The target is a bacterial DUF3768 domain-containing protein.

Target sequence: MPETDTTTETSAEATLIAAQNDAFRKSITDGATPKTPSGQVVVTQAVQSMGDAFVLDALRTVAAFDTFTEDNDPWGDHCFGAPEVNGVKLFWKIDLYDLDYEFGSEAPADPDRTRRVLTIMLPQDY

Starting nanobody, numbered sequentially along the chain: EVQLVESGGGVVQPGGSLRLSCAASGFTINRYTMYWYRQAAGIERELIASIDRGGTEGYADSVKGRFTISRDNSENTMYLQMNSLRAEDTGLYYCVKLAFRLLTPLGSRVTLHWGQGTLVTVSS

Backbone model:
Amino acid sequence: MPETDTTTETSAEATLIAAQNDAFRKSITDGATPKTPSGQVVVTQAVQSMGDAFVLDALRTVAAFDTFTEDNDPWGDHCFGAPEVNGVKLFWKIDLYDLDYEFGSEAPADPDRTRRVLTIMLPQDY
Amino acid sequence: EVQLVESGGGVVQPGGSLRLSCAASGFTINRYTMYWYRQAAGIERELIASIDRGGTEGYADSVKGRFTISRDNSENTMYLQMNSLRAEDTGLYYCVKLAFRLLTPLGSRVTLHWGQGTLVTVSS
Repeated sequence: MPETDTTTETSAEATLIAAQNDAFRKSITDGATPKTPSGQVVVTQAVQSMGDAFVLDALRTVAAFDTFTEDNDPWGDHCFGAPEVNGVKLFWKIDLYDLDYEFGSEAPADPDRTRRVLTIMLPQDY
Repeated sequence: EVQLVESGGGVVQPGGSLRLSCAASGFTINRYTMYWYRQAAGIERELIASIDRGGTEGYADSVKGRFTISRDNSENTMYLQMNSLRAEDTGLYYCVKLAFRLLTPLGSRVTLHWGQGTLVTVSS
């Protein structure tokens, strides 16, 4: 059975979302200019309780993350990772919302209609 | 509209001194914990100094006793006085604002802003 058209369309949309997720994630340490795609960064209370220096290290590590695998990124959209920061395992994820952060985005690949929330958490928060 | 503009970098001989400035706009500097980071070529950014809302200072061991962080709230400006400079202090120096706002019982929004950096070169 042919599979190429559906796979090609899914891959193209996933590739756009991954590039936007990468751009957003990498920008969390920039801070100097307006960003598109737009969104927020959230840390769990457990992560915040580890101290400001740890949070800064976590942000840097998440921004530099580049080890996506079929196991952790099965759709190829770069929406999750599990790095180690100072010997502590963390998870990060990106969720895509509408402009009011109320519901999922109706057009995830359109950055003008999508807002991102990147959450950094401990495994016990997942 | 949050902006952080570093200045005061330059070329200096070992043992010399420089004073870096971080001019802040779009927020009131004394309402946030503020940081200085540096980055040497090929190395990850290093936290070197902090000043919290109450004025409590923190320093990395590598700069303790040589560097002093301060701020002037009337000028909305943070400073880093660097004395007894060494070749190892060469790098791009950034000021950084980190803030948290509780959004839900589970998490806080993080706001992180970096300046563009000011280059310090310690060279004989």

Every structure and outcome here reflects how a prediction model sees the interface, and none was measured.

The first variant, T28->P + G54->R + L106->H, ranks far lower than the starting nanobody, which remains the parent sequence. Binder T28 (CDR1) and G54 (CDR2) have no stable target contact, whereas L106 (CDR3) forms a backbone-to-backbone hydrogen bond with target Q45. The variant cannot be placed reliably on the target, and no single substitution can be blamed.

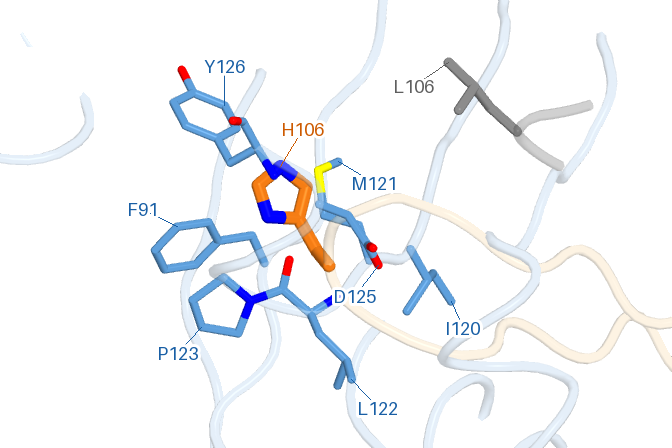
L106->H overlaid on the parent pose near target M121, L122 and P123, with the old side chain gray, the new one orange and target residues blue. In every panel, a dashed line is a polar contact in that particular model; only those that persist from model to model count as bonds in the text.

P105->L + R109->H + V110->M, all in CDR3, gives a large predicted loss. In the parent sequence, P105 grazes target Q45, R109 rests against target Q40, and V110 pairs its backbone with target V41 while contacting V41, V43 and L59. Methionine may be too long for that hydrophobic patch, but the variant has no dependable pose and the substitutions are not separated.

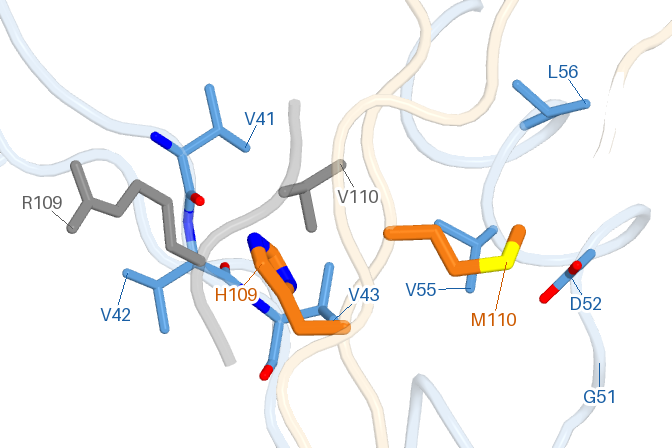
V110->M and R109->H overlaid on the parent pose, with target V41, V42, V43 and V55.

With L103->F alone, the nanobody is much less likely to bind, by the model. This CDR3 leucine only brushes target Q40 and V42, yet phenylalanine leaves the binding mode uncertain. Such light contacts do not explain so large an effect.

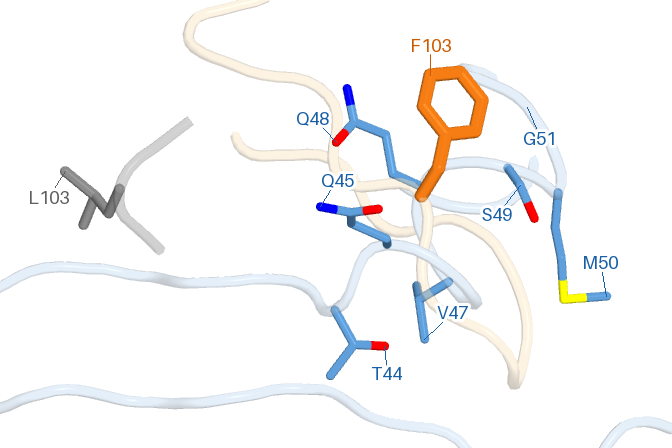
L103->F overlaid on the parent pose, with target T44, Q45, V47 and Q48.

L98->V + G107->R + R109->N sends computed binding sharply down. Originally, binder L98 lies against target D52, G107 skims target V42 through Q45, and R109 meets target Q40. No reliable complex emerges. A long, charged arginine may fit poorly at 107, although either of the other CDR3 substitutions could be responsible.

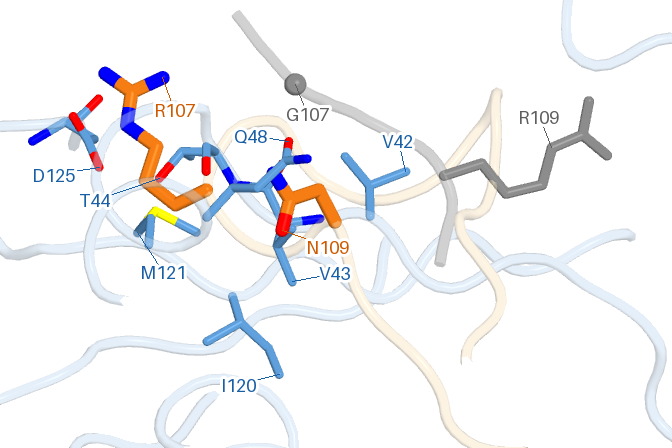
G107->R and R109->N overlaid on the parent pose, with target V42, V43, T44 and Q48.

G107->L gives a large predicted gain and becomes the parent sequence. Where glycine only skims the surface, leucine packs against V42 and T44 on a target strand. A nonpolar side chain here plausibly buries more of that strand and steadies the neighboring backbone hydrogen bonds made by CDR3.

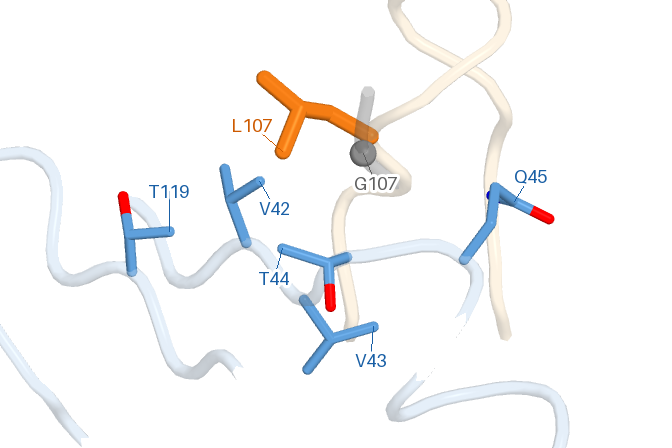
G107->L with target V42, V43, T44, Q45 and T119.

F100->T ranks lower and is not kept. The CDR3 phenylalanine spans target V43, Q48 and V55, whereas threonine reaches only Q48. Binder L107 also loses target V42, binder L112 trades target T29 for I28, and framework W114 loses its hydrogen bond to the target T29 backbone. The small, polar side chain probably cannot fill the space between the target's strand and helices.

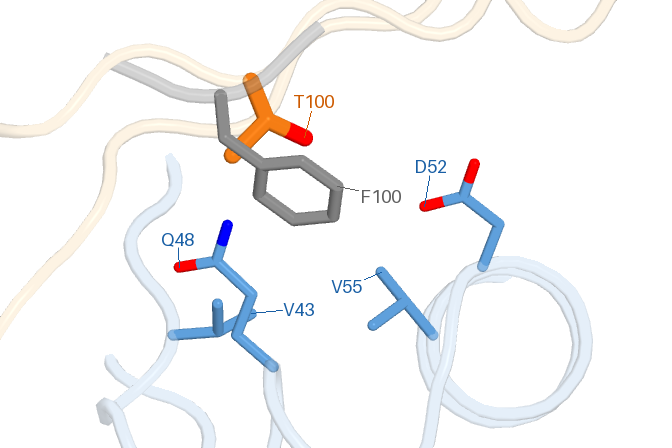
F100->T with target V43, Q48, D52 and V55.

L106->Y leaves computed binding about level, so the parent sequence stands. Both residues make the same backbone hydrogen bond with target Q45, which may explain the tolerance. Contacts between binder L107 and target V42, and between binder W114 and target D30, disappear without evident cost.

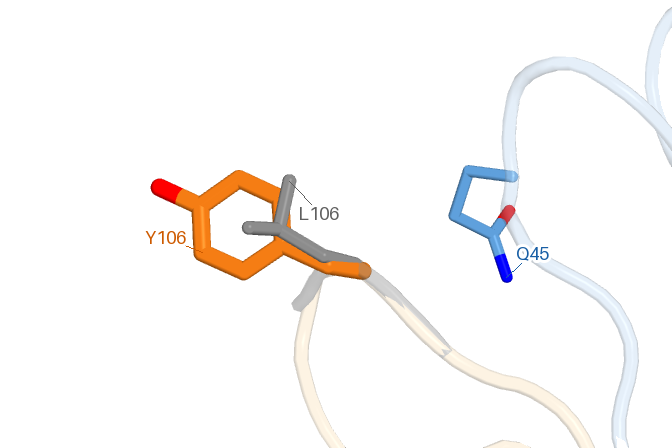
L106->Y beside target Q45.

R31->D + T33->S + L106->D is more likely to bind, by the model, and all three substitutions are carried forward. In CDR1, position 31 has no stable contact before or after, and serine at 33 preserves threonine's hydrogen bond and packing with target D52. Binder D106 keeps the backbone bond to target Q45, while L107 loses target V42. The contacts do not account for the gain. The more negative charge might contribute, but no substitution is isolated.

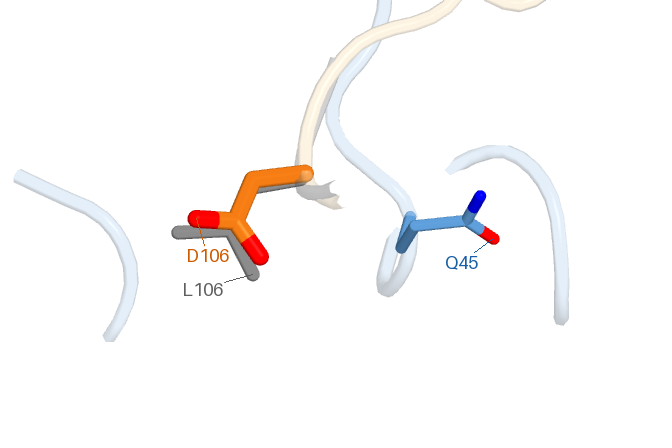
L106->D beside target Q45.

Computed binding goes down with D31->S + T104->S + D106->S, and the variant is set aside. Binder positions 31 and 104 still lack stable contacts, and S106 retains the backbone bond to target Q45. Farther away, binder L112 loses target T29, and W114 loses both its hydrogen bond to target T29 and its packing with D30. Removing the two aspartates may matter, although their local contacts do not show why.

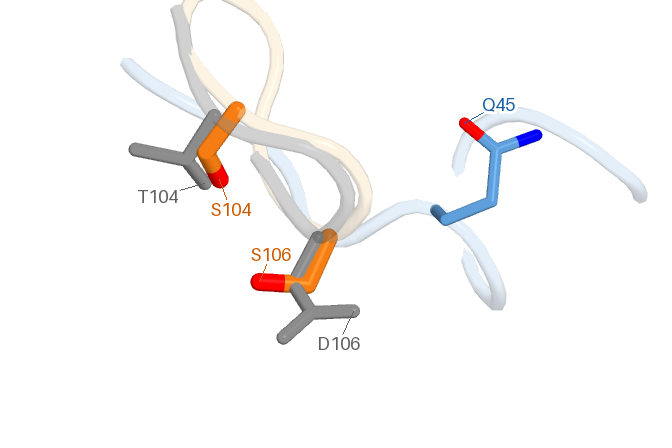
D106->S and T104->S with target Q45.

L112->V, in CDR3, is a predicted loss, so leucine stays. Valine touches the same helical target residues, T29, L56 and L59, but the salt bridge between binder R53 in CDR2 and target D52 disappears. The shorter side chain may fill this patch less snugly and alter how the nanobody sits.

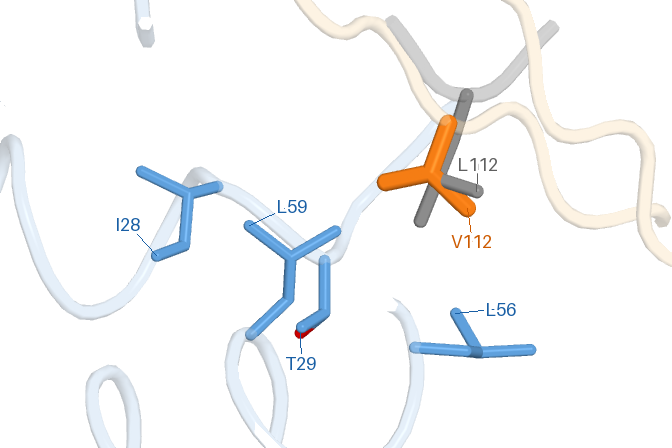
L112->V with target I28, T29, L56 and L59.

The L102->P variant ranks lower than the parent sequence and is dropped. This CDR3 leucine makes glancing contact with target Q45, and proline makes no lasting contact. Since so little is lost directly, proline's restricted backbone may instead disturb the shape of the loop.

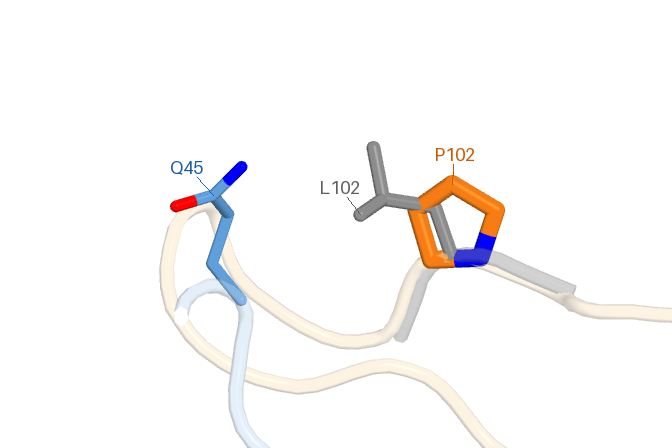
L102->P with target Q45.

L98->Y + F100->Y + L103->Q is far less likely to bind, by the model, and is not retained. Binder Y98 adds target V55 and L56 to the existing D52 contact, but Y100 gives up target V43 and V55, keeping only Q48. Binder Q103 brushes target Q40 and no longer V42. The pose shifts, and target D52 loses its packing with binder S33 and its salt bridge with binder R53, while binder W114 loses its hydrogen bond to target T29. Two nearby tyrosines may crowd the site, though their effects cannot be separated from that of Q103.

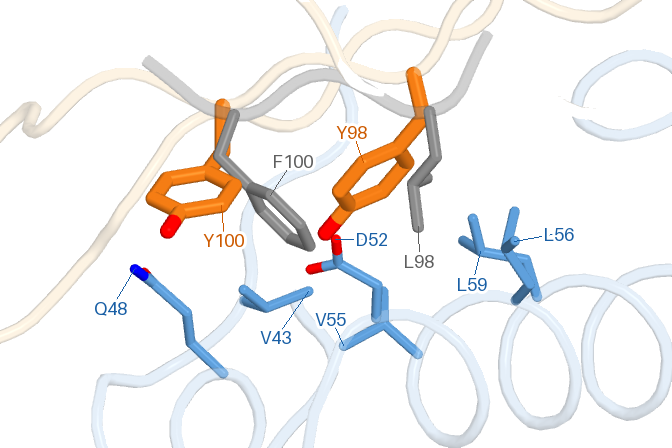
F100->Y and L98->Y with target V43, Q48, D52, V55 and L56.

L98->I + D106->N + R109->L brings a predicted loss, leaving the parent sequence unchanged. Binder I98 reaches target V55 and L56 as well as D52, N106 keeps the backbone bond to target Q45, and L109 still meets target Q40. Binder Y35 gains packing and a hydrogen bond with target A53. However, binder V110 exchanges target L59 for V42, and the salt bridge from binder R53 to target D52 breaks. These losses may outweigh the new contacts, but which substitution causes them is unresolved.

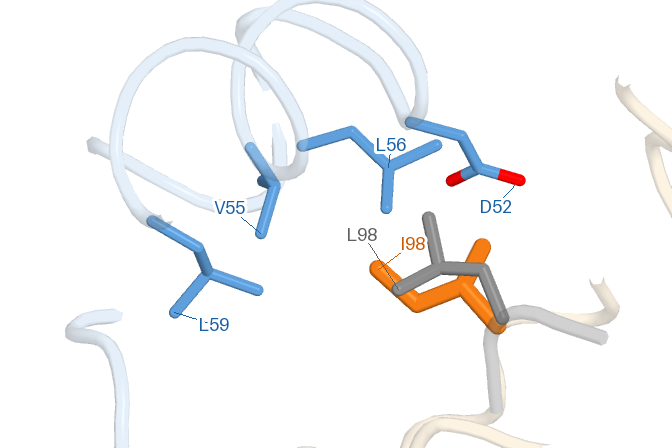
L98->I with target D52, V55, L56 and L59.

With S33->T + Y35->P in CDR1, computed binding goes up, and this variant becomes the parent sequence. Threonine keeps the hydrogen bond and packing with target D52, and proline, like tyrosine, lies against target L56. Framework R45 gains contact with target D30, and binder L98 with target L56. Meanwhile, binder L112 loses target T29 and L56, and W114 loses its hydrogen bond to target T29. The compact proline may let this face settle differently, but neither substitution is tested alone.

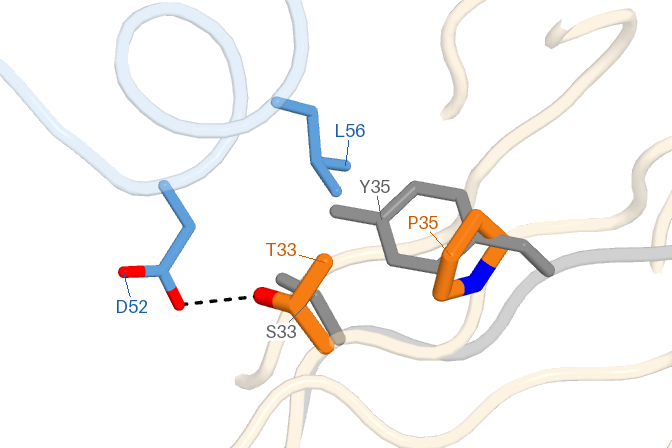
S33->T and Y35->P with target D52 and L56.

R53->Y + V110->W ranks far lower and is discarded. Tyrosine cannot reproduce the salt bridge from binder R53 to target D52, and tryptophan is probably too bulky for the space valine occupies against target V41, V43 and L59. Either could explain the result, and the variant yields no trustworthy pose to distinguish them.

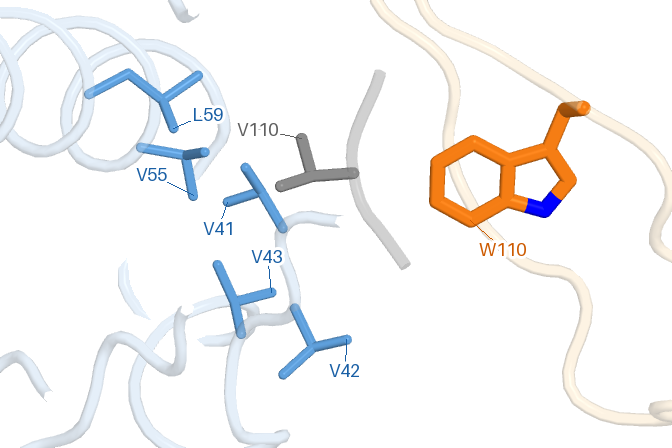
V110->W overlaid on the parent pose, with target V41, V43, V55 and L59.

The best design overall is the S33->T + Y35->P variant, which ranks far higher than the start and has a confidently predicted interface. Because position 33 returns to threonine, its net substitutions are R31->D + Y35->P + L106->D + G107->L.

Final sequence: EVQLVESGGGVVQPGGSLRLSCAASGFTINDYTMPWYRQAAGIERELIASIDRGGTEGYADSVKGRFTISRDNSENTMYLQMNSLRAEDTGLYYCVKLAFRLLTPDLSRVTLHWGQGTLVTVSS

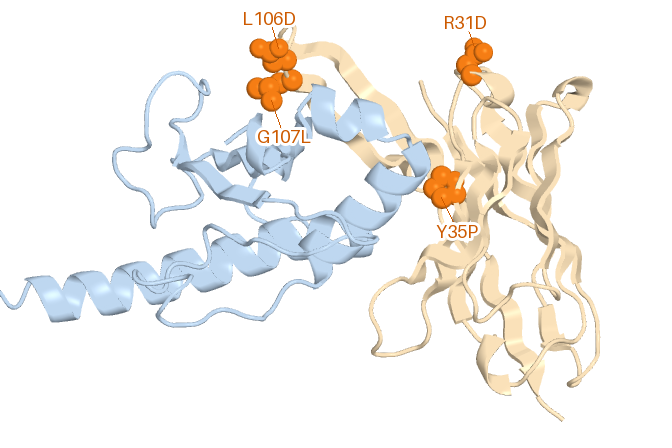
The final complex, with the target pale blue, the binder pale orange and side chains that differ from the start as orange spheres.

Against this target, the predictions favor a CDR3 that runs alongside the Q40 to T44 strand, with binder positions 106, 108 and 110 bonding backbone to backbone with target Q45, V43 and V41. Leucine in place of glycine at 107, resting on target T44, gives the clearest predicted gain from one substitution. Phenylalanine is preferred at 100, where it spans target V43, Q48 and V55, and leucine at 112, against target L59. The best design also keeps a compact valine at 110 and holds target D52 through a hydroxyl at binder 33 and an arginine at binder 53. Binder P35 and L98 cover target L56, while framework R45 and W114 meet the target's T29 and D30 patch. Position 106 accepts varied side chains, with only tentative support for aspartate.

The predictions disfavor threonine at 100, valine at 112, proline at 102 and phenylalanine at 103. Larger residues at 110 and replacements of L98 or R109 also accompany predicted losses, though only in combination with other substitutions. Added contacts alone do not ensure a higher rank, and variants that lose the salt bridge to target D52 consistently rank lower.